The antibody Fv in this study covered a surface built from two stretches of its target, an MbcA/ParS/Xre antitoxin family protein from Pseudomonadaceae. One was a helix end bearing acidic and hydrophobic side chains; the other was the final helix and the short tail beyond it. Structures and outcomes alike were computed rather than measured, and each change in binding reflected how a structure prediction model scored the variant's interface.

Target sequence: MGSADGYLSAAMSLQASEVFCRLVETLDALLELYEGDLEGALRWLTAPNVVLANERPVELLATEAGTRAVQQAIHAIEYGLPV

Starting Fv: VH: QVQLVQSGAEVKKPGASVKVSCKASGYTFTDDDLSWVRQAPGQGLEWMGVIIDEDNTHYAQKLQGRVTMTTDTSTSTAYMELRSLRSDDTAVYYCARKLRTRLDVWGQGTTVTVSS VL: DIQMTQSPSSLSASVGDRVTITCRASEDIDSFLSWYQQKPGKAPKLLIYAADKLETGVPSRFSGSGSGTDFTLTISSLQPEDFATYYCQQGLNGITFGQGTKLEIK

This is the structural model for those sequences.
């Protein structure tokens, strides 16, 4: 009962912590881009995004690959890059 | 006070190159991006590219292959070189500081005339 | 590329008039829109950023509004020094300027 359940619980907690860190980092980047406009930053994070194949950026943060795509989209805006 | 001061006017023949300088003062040069924008006579503004740092520049697709943007951090100076000049490159060339998605401080402009 | 279309291309107005200039993006650009003023022989000057935020030192008679694809610059009471050409600029996908709106004295 104990050690298998303990390992699974610890593994799920680490994954949740990693997703939370990616969310915080992404929101920090968006708040900087939006000049402190939290409503704008949250709107971008939660709305379907055509550059991201109409996915919601917040949902892509569940994976490292999705997070890289989201960060690249933010980076492109920051640098004035066409996408 | 933040200032961008550009080099003087240039007259060139088709096929030549031009290099415009932009000296920054009043801020930490390496903290912010620098963009170049040109304006042909009687026309609107055309974005040319952005310098993020020495190894990180991005150019408008129309100009890719003809333009090079560089910096010298020891003198807080940015450069824009446009090669293989044509008569339709006649314009005023501006440098501007890019802050997030806006161009908040502009140089005075450098007139480049390309004539046969 | 995102195209920015300004309306009108030119207009005449008198000192004291309320002036409205519009800018339409070909795609949703959120709030990543800036407005610039340019007088003859001078560099552009930033007026408005993030659609509705006034740049430091710009008179409060200038205001911006809009989001998505439709944006407006308003001058509430036109002054002699406001006769210029005005440009919008999107910053979501590259950088693109509108074609300009020339504001002339009547």
């Amino acid at each position: 009962m104990g050690s298998a359940d303990g390992y699974l619980s610890a593994a799920m907690s680490l994954q949740a912590s990693e997703v939370f860190c990616r969310l915080v980092e992404t929101l920090d980047a968006l708040l900087e881009l939006y000049e402190g406009d939290l409503e704008g930053a949250l709107r971008w994070l939660t709305a379907p995004n055509v550059v991201l194949a109409n996915e919601r950026p917040v949902e892509l943060l569940a994976t490292e690959a999705g997070t890289r795509a989201v960060q690249q989209a933010i980076h492109a805006i920051e640098y004035g890059l066409p996408v | 006070q933040v200032q961008l001061v550009q080099s003087g006017a240039e007259v060139k023949k088709p096929g030549a190159s031009v290099k415009v300088s932009c000296k920054a003062s009043g801020y930490t040069f390496t903290d912010d991006d620098l963009s170049w924008v040109r304006q042909a006579p009687g026309q609107g503004l055309e974005w040319m590219g952005v310098i993020i740092d020495e190894d990180n520049t991005h150019y408008a697709q129309k100009l890719q292959g003809r333009v090079t943007m560089t910096t010298d951090t020891s003198t807080s100076t940015a450069y824009m070189e446009l090669r293989s000049l044509r008569s339709d490159d006649t314009a005023v060339y501006y440098c501007a500081r890019k802050l997030r998605t806006r161009l908040d401080v502009w140089g005075q402009g450098t007139t480049v005339t390309v004539s046969s | 590329d995102i195209q920015m279309t300004q309306s009108p291309s030119s207009l005449s107005a008198s000192v004291g008039d309320r002036v409205t200039i519009t800018c339409r993006a070909s795609e949703d650009i959120d709030s990543f829109l800036s407005w610039y003023q340019q007088k003859p022989g001078k560099a552009p000057k930033l007026l408005i950023y993030a659609a509705d935020k006034l740049e430091t030192g710009v008179p409060s008679r200038f205001s911006g509004s809009g989001s998505g694809t439709d944006f407006t610059l308003t001058i509430s009471s036109l002054q002699p020094e406001d006769f210029a050409t005005y440009y919008c600029q999107q910053g979501l996908n590259g950088i693109t300027f509108g074609q300009g709106t020339k504001l002339e004295i009547k």

Numbering is sequential along each chain. Antibody residues are marked VH or VL, and unmarked residues belong to the target.

In the starting model, VH R100 and VH R102 formed salt bridges with E32 and E35, respectively. VL F32 rested against L33 and Y34, while VL D30 engaged Y34 and R43. VH K98 hydrogen-bonded to the E78 backbone, and CDR-H2 and CDR-L3 shared the stretch from I77 to V83. Each trial was compared with the best design so far, called the parent sequence.

## Trial 1: VH 58

VH H58L, in CDR-H2, ranked worse than the starting design. Leucine kept histidine's contact with L81 and added P82, but the backbone hydrogen bond between VL G94 and L81 disappeared. The extra hydrophobic contact may have come at the cost of a less favorable seat for the tail.

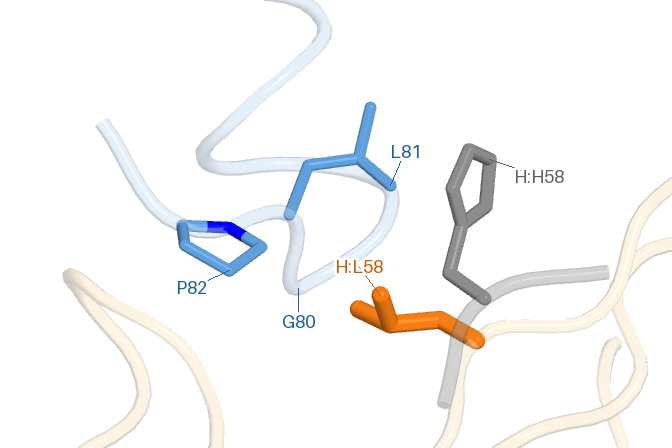
VH H58L beside G80, L81 and P82, with the old side chain gray, the new one orange and target residues blue. These views use one predicted model apiece and draw its polar contacts as dashes; the text goes by what most predictions agree on, which may be fewer bonds.

## Trial 2: VH 101 and 102, VL 91

VH T101R, VH R102G and VL G91T together ranked lower. Glycine removed the VH 102 salt bridge to E35, which the arginine next door only grazed. VL T91 brushed I77 and G80, and VL N93 lost contact with P82. Despite small gains elsewhere, moving the positive charge along CDR-H3 apparently did not reproduce the original pairing.

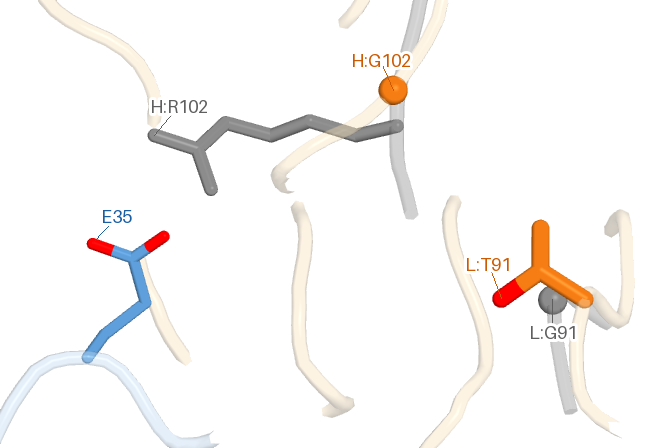
VL G91T and VH R102G, shown with E35.

## Trial 3: VL 53

VL K53L, in CDR-L2, ranked better and became the parent sequence. Lysine had scarcely reached E35, whereas leucine lay against it, and VH R100 gained a salt bridge to the same glutamate. Removing a positive charge near an acid can seem perverse, but this lysine had formed no salt bridge. Leucine probably helped hold the glutamate's hydrocarbon portion while the arginines met its charge.

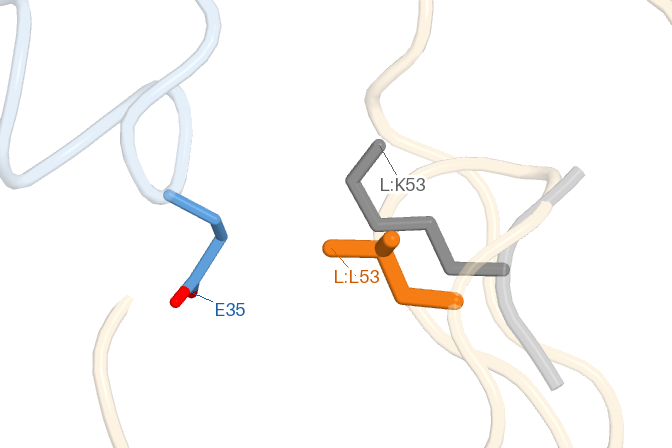
VL K53L next to E35.

## Trial 4: VH 33, VL 32 and 91

The combination of VH D33N, VL F32K and VL G91A was far inferior by the score. VL K32 hydrogen-bonded to Y34 but gave up the phenylalanine's contact with L33, while VL D30 and VL L53 lost their packing against Y34 and E35. The other mutations left faint contacts unchanged, making a charge on the hydrophobic patch the likeliest cause.

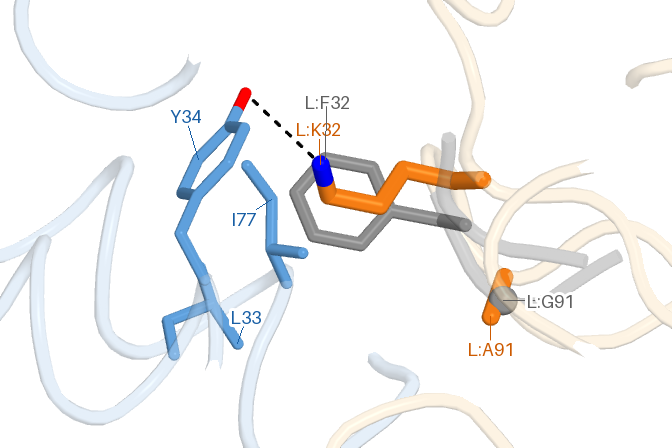
VL F32K and VL G91A with L33, Y34 and I77.

## Trial 5: VH 50 and 101

With VH V50G and VH T101K, the design ranked far lower. Glycine lost valine's light touch on Y79 and L81. The lysine reached L33, I77 and E78 and hydrogen-bonded to the I77 backbone, but VH R100 abandoned its bonds to E32 and E35 and paired with E78. The new contacts seemed to displace a more useful arrangement.

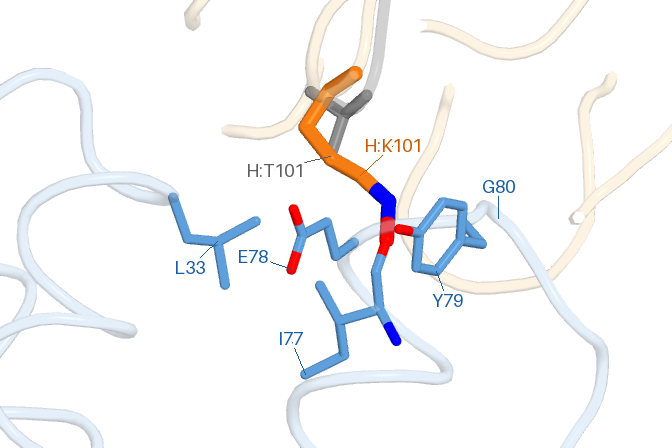
VH T101K among L33, I77, E78, Y79 and G80.

## Trial 6: VH 33, 56 and 104

VH D33N, VH N56S and VH D104G ranked higher, and all three were carried forward. In CDR-H1, VH N33 settled against Y79, which aspartate had only skimmed; VH I52 gained L81 and VH H58 gained P82. Positions 56 and 104 made no lasting target contact before or after. Removing negative charge near E78 plausibly helped, although no mutation was isolated and VH D33N had also been part of trial 4.

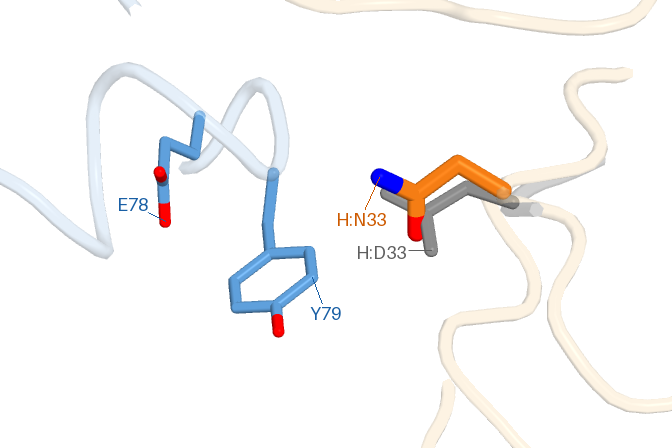
VH D33N beside E78 and Y79.

## Trial 7: VH 31, VL 95

The pair VH D31I and VL I95V was superior by the score and joined the parent sequence. VH 31 stayed clear of the target, and VL 95 still only brushed G80. Nearby, however, VH D32 gained a hydrogen bond to Y79 and VH N33 gained one to the E78 backbone. Any benefit was probably indirect, perhaps through the positioning of CDR-H1.

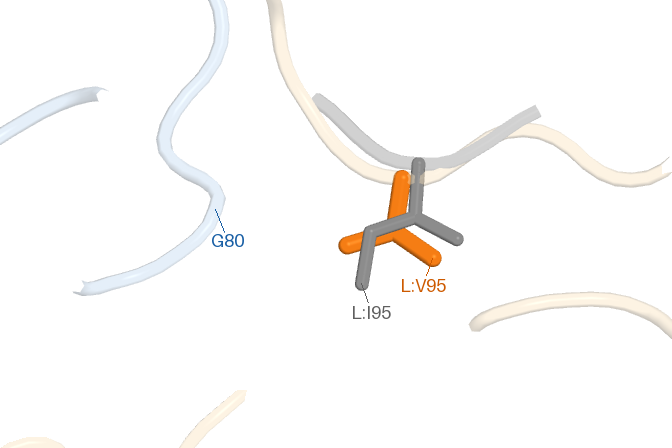
VL I95V near G80.

## Trial 8: VL 92 and 94

VL L92W and VL G94W, both in CDR-L3, ranked far worse. VL W92 met I77 as leucine had, and VL W94 turned glycine's faint contacts into close ones with G80, L81 and P82, including a backbone hydrogen bond to G80. Meanwhile VH H58 lost L81 and P82, and VH D32 lost its bond to Y79. Two bulky rings may have crowded the tail away from VH.

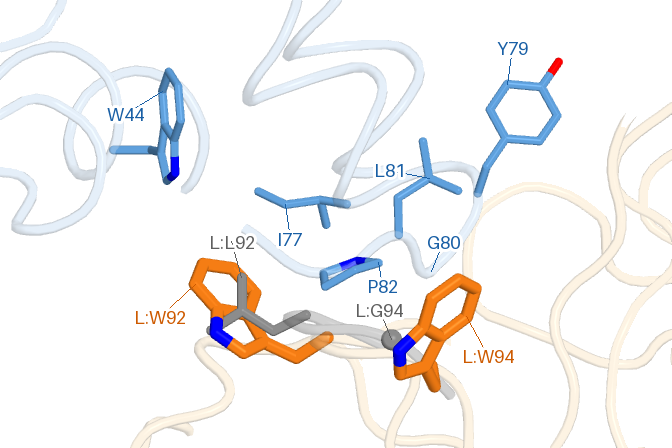
VL G94W and VL L92W with W44, I77 and the stretch from Y79 to P82.

## Trial 9: VH 33

On its own, VH N33T ranked lower. Threonine still touched Y79 but lacked the hydrogen bond to the E78 backbone, and the VH D32 bond to Y79 also vanished. New contact between VH K98 and Y79 did not compensate. The comparison suggested that asparagine's longer reach and amide donor mattered here.

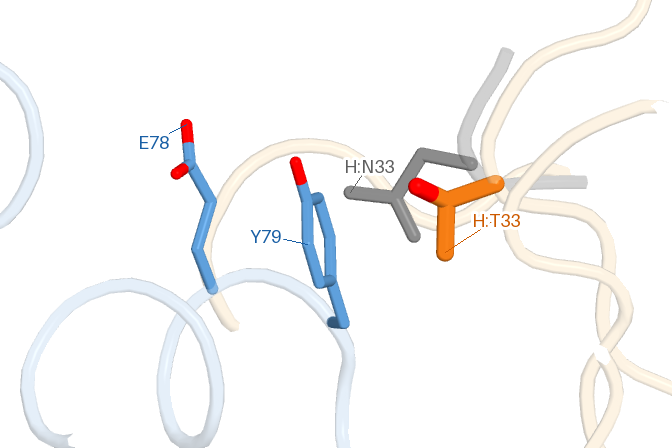
VH N33T next to E78 and Y79.

## Trial 10: VL 49, 53 and 91

A variant carrying VL Y49N, VL L53Q and VL G91L ranked far below the parent sequence. The framework tyrosine and VL L53 had both flanked E35, and neither polar replacement held any contact. VH R100 lost its E35 salt bridge and VH D32 its Y79 bond, while VL L91 remained only marginally near I77. Stripping the support around E35 was a likely contributor.

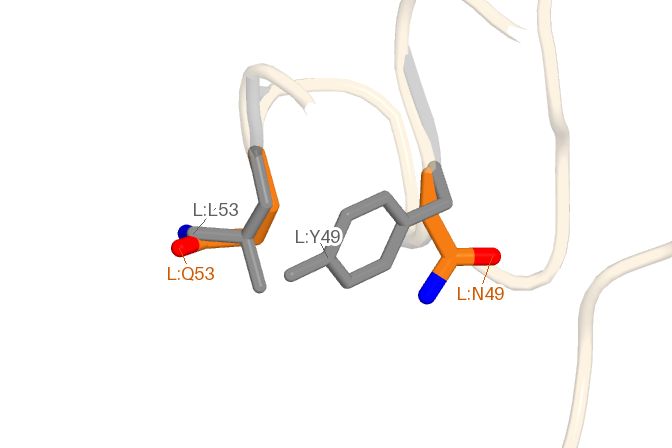
VL Y49N and VL L53Q, with the old binder laid onto the new pose and no target residue close enough to draw.

## Trial 11: VH 102, VL 94

VH R102N with VL G94M ranked about level, so the parent sequence stayed. Asparagine gave up the E35 salt bridge, VH R100 switched its charge pairing from E35 to E32, and VL D30 lost its bridge to R43. Methionine, however, fitted against G80, L81 and P82, and its backbone bonded to L81. Gains along the tail may have offset the electrostatic losses.

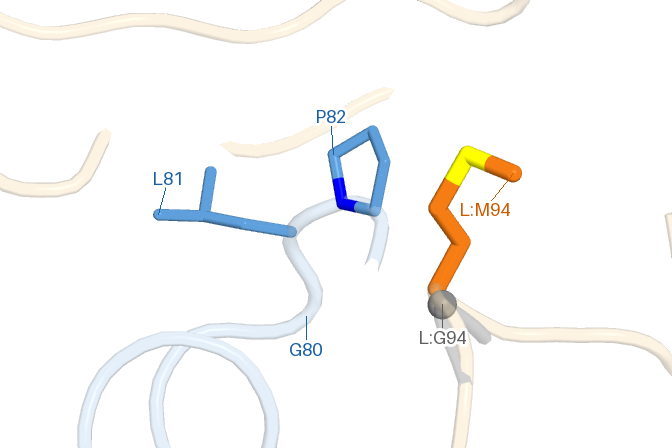
VL G94M alongside G80, L81 and P82.

## Trial 12: VL 32

The single mutation VL F32Y, in CDR-L1, ranked far worse. Tyrosine hydrogen-bonded to Y34 and W44 and touched I77, but lost phenylalanine's packing against L33 and Y34. The VL D30 bond to Y34, the VH D32 bond to Y79 and the VH R100 bridge to E35 all disappeared. Satisfying one added hydroxyl apparently pulled the ring off its hydrophobic seat.

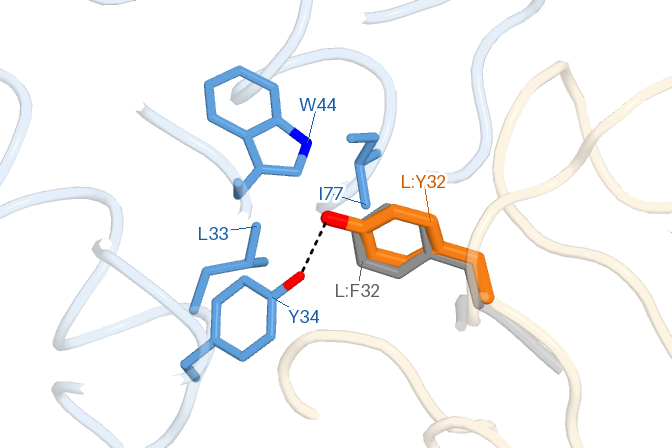
VL F32Y with L33, Y34, W44 and I77, the old binder laid onto the new pose.

## Trial 13: VH 98, VL 53 and 91

VH K98F, VL L53Y and VL G91I proved far inferior by the score. Lysine had hydrogen-bonded to the backbone of I77 and E78, where the end of a helix exposes carbonyls that suit a positive donor. Phenylalanine could offer only packing, against Y79 and G80, and both CDR-H1 hydrogen bonds were lost. VL Y53 kept contact with E35 and VL I91 gained G80, leaving the missing lysine as the leading suspect.

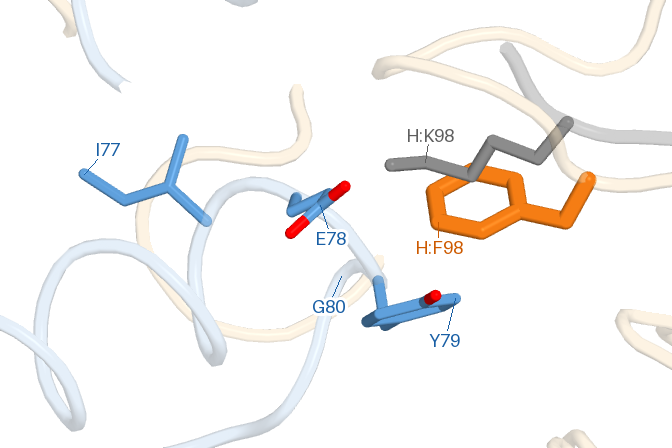
VH K98F beside I77, E78, Y79 and G80.

## Trial 14: VH 100, VL 94

Introducing VH R100P and VL G94P ranked far lower. VH P100 touched L33, Y34 and I77 but could replace neither arginine's bond to the E32 backbone nor its E35 salt bridge. VL P94 made no sustained contact. The pose shifted and CDR-H1 lost its hold on E78 and Y79, possibly because proline also constrained the shape of both mutated loops.

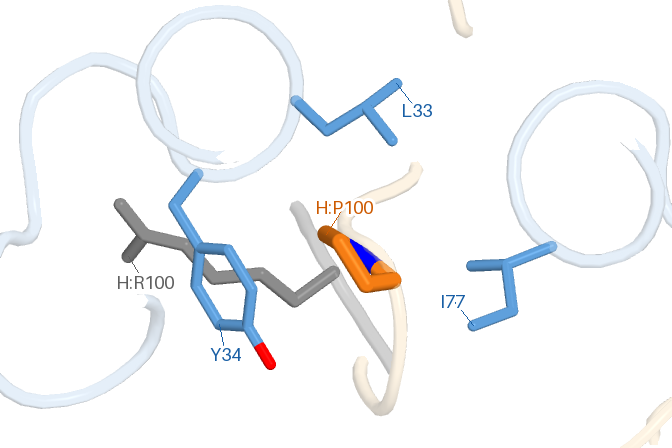
VH R100P with L33, Y34 and I77, the old binder laid onto the new pose.

## Trial 15: VH 33, VL 53

VH N33D and VL L53F ranked far worse. The restored aspartate lay against Y79 but could not donate a hydrogen bond to the E78 backbone, and VH D32 again lost Y79. Phenylalanine made only glancing contact with E35. Each mutation undid a contact gained earlier, so both may have contributed.

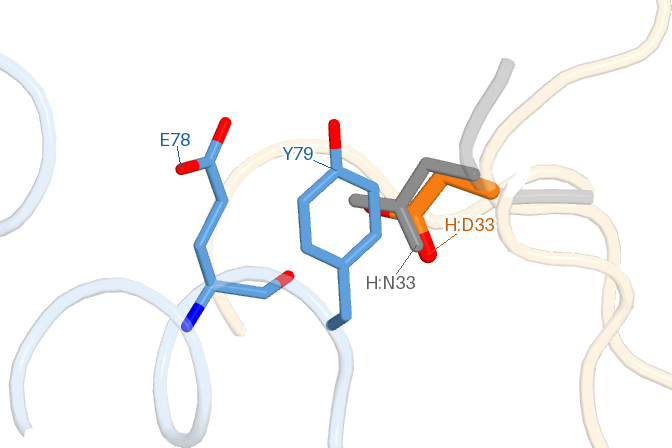
VH N33D near E78 and Y79.

## Trial 16: VL 30, 32 and 91

The score was essentially unchanged by VL D30S, VL F32L and VL G91D, and they were not retained. Serine exchanged the contacts with Y34 and R43 for packing and a backbone hydrogen bond at W44. Leucine kept Y34 and traded L33 for I77, which VL D91 only grazed. E35 lost VL Y49, VL L53 and its VH R100 bridge, but VH R100 paired with E32, VH T101 covered L33 and VH W47 reached P82. This looked like a comparable alternative fit.

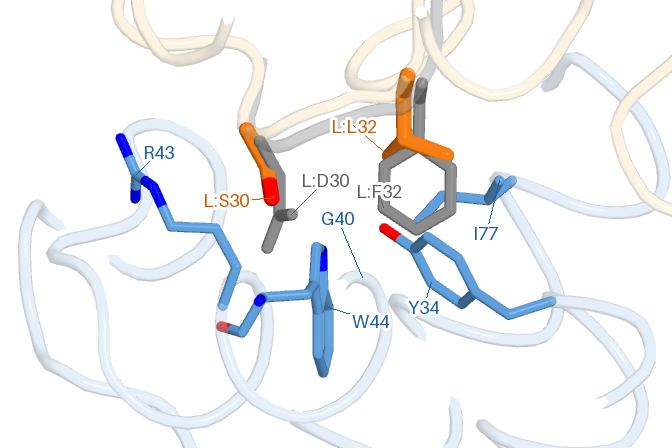
VL D30S and VL F32L with Y34, G40, R43, W44 and I77, the old binder laid onto the new pose.

## Trial 17: VL 53, 91 and 93

VL L53M, VL G91A and VL N93T together were inferior by the score. Threonine preserved the hydrogen bond to the V83 backbone, and alanine, like glycine, hardly reached I77. Methionine sat more loosely against E35 than leucine had. That was the only evident loss, and the contacts offered no firmer explanation.

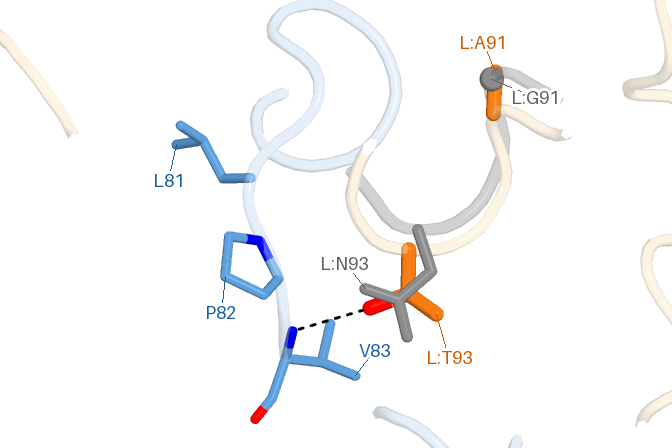
VL N93T and VL G91A with L81, P82 and V83.

## Trial 18: VH 52, VL 32 and 49

VH I52G, VL F32P and VL Y49H ranked far lower. Glycine removed the side chain that had spanned Y79 and L81, proline kept Y34 but lost L33, and histidine scarcely met E35. VL L53 and VH R100 also lost their packing and salt bridge with E35, respectively. Smaller side chains in both halves of the site probably left too little complementary surface.

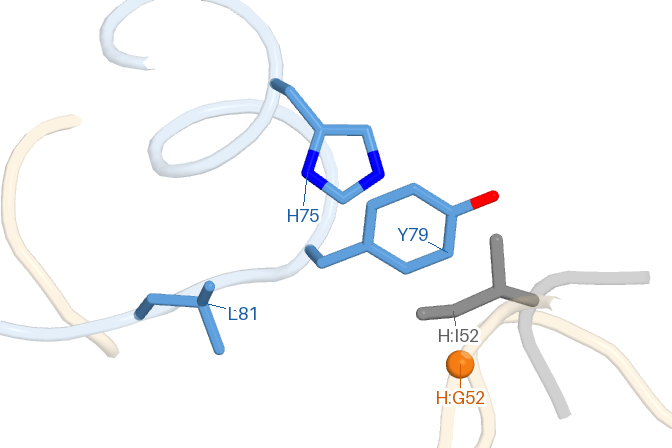
VH I52G near H75, Y79 and L81.

## The final design and its target

The best design came from trial 7. It carried VH D31I, VH D33N, VH N56S, VH D104G, VL K53L and VL I95V, ranked far better than the start, and had a confidently predicted interface.

Final Fv: VH: QVQLVQSGAEVKKPGASVKVSCKASGYTFTIDNLSWVRQAPGQGLEWMGVIIDEDSTHYAQKLQGRVTMTTDTSTSTAYMELRSLRSDDTAVYYCARKLRTRLGVWGQGTTVTVSS VL: DIQMTQSPSSLSASVGDRVTITCRASEDIDSFLSWYQQKPGKAPKLLIYAADLLETGVPSRFSGSGSGTDFTLTISSLQPEDFATYYCQQGLNGVTFGQGTKLEIK

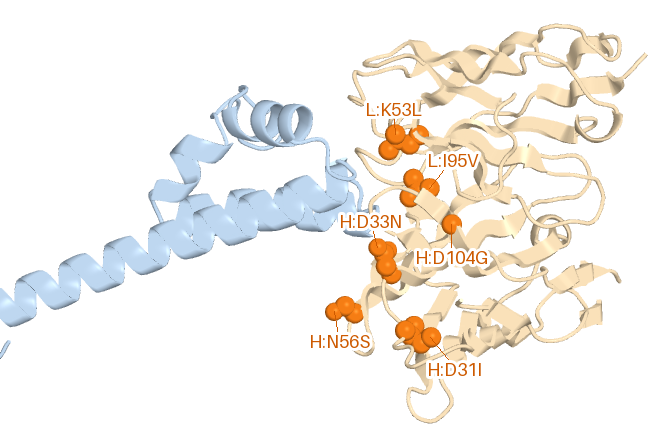
The whole final complex, with the target pale blue, the binder pale orange and side chains that differ from the start as orange spheres.

Around E32 and E35, the predictions favored positive charge backed by close packing: arginines at VH 100 and VH 102, with VL Y49 and VL L53 flanking E35. Beside them, L33 and Y34 suited a nonpolar side chain at VL 32, with phenylalanine clearly preferred to tyrosine and leucine tolerated in one combination. VL D30 paired with Y34 and R43, although that combination also did without it.

At the end of the last helix, the models favored hydrogen-bond donors, VH K98 and VH N33, for the I77 and E78 backbone, with VH D32 bonding to Y79. Hydrophobic cover came from VL L92 on I77, VH I52 on Y79 and L81, and VH H58 on L81 and P82, while VL N93 held the V83 backbone.

The predictions argued against a polar group at VL 32 and against threonine or aspartate at VH 33. Combinations that put paired tryptophans in CDR-L3, prolines in contact loops or smaller polar residues around E35 also ranked poorly. Additional contacts seldom raised the predicted ranking when they displaced established ones.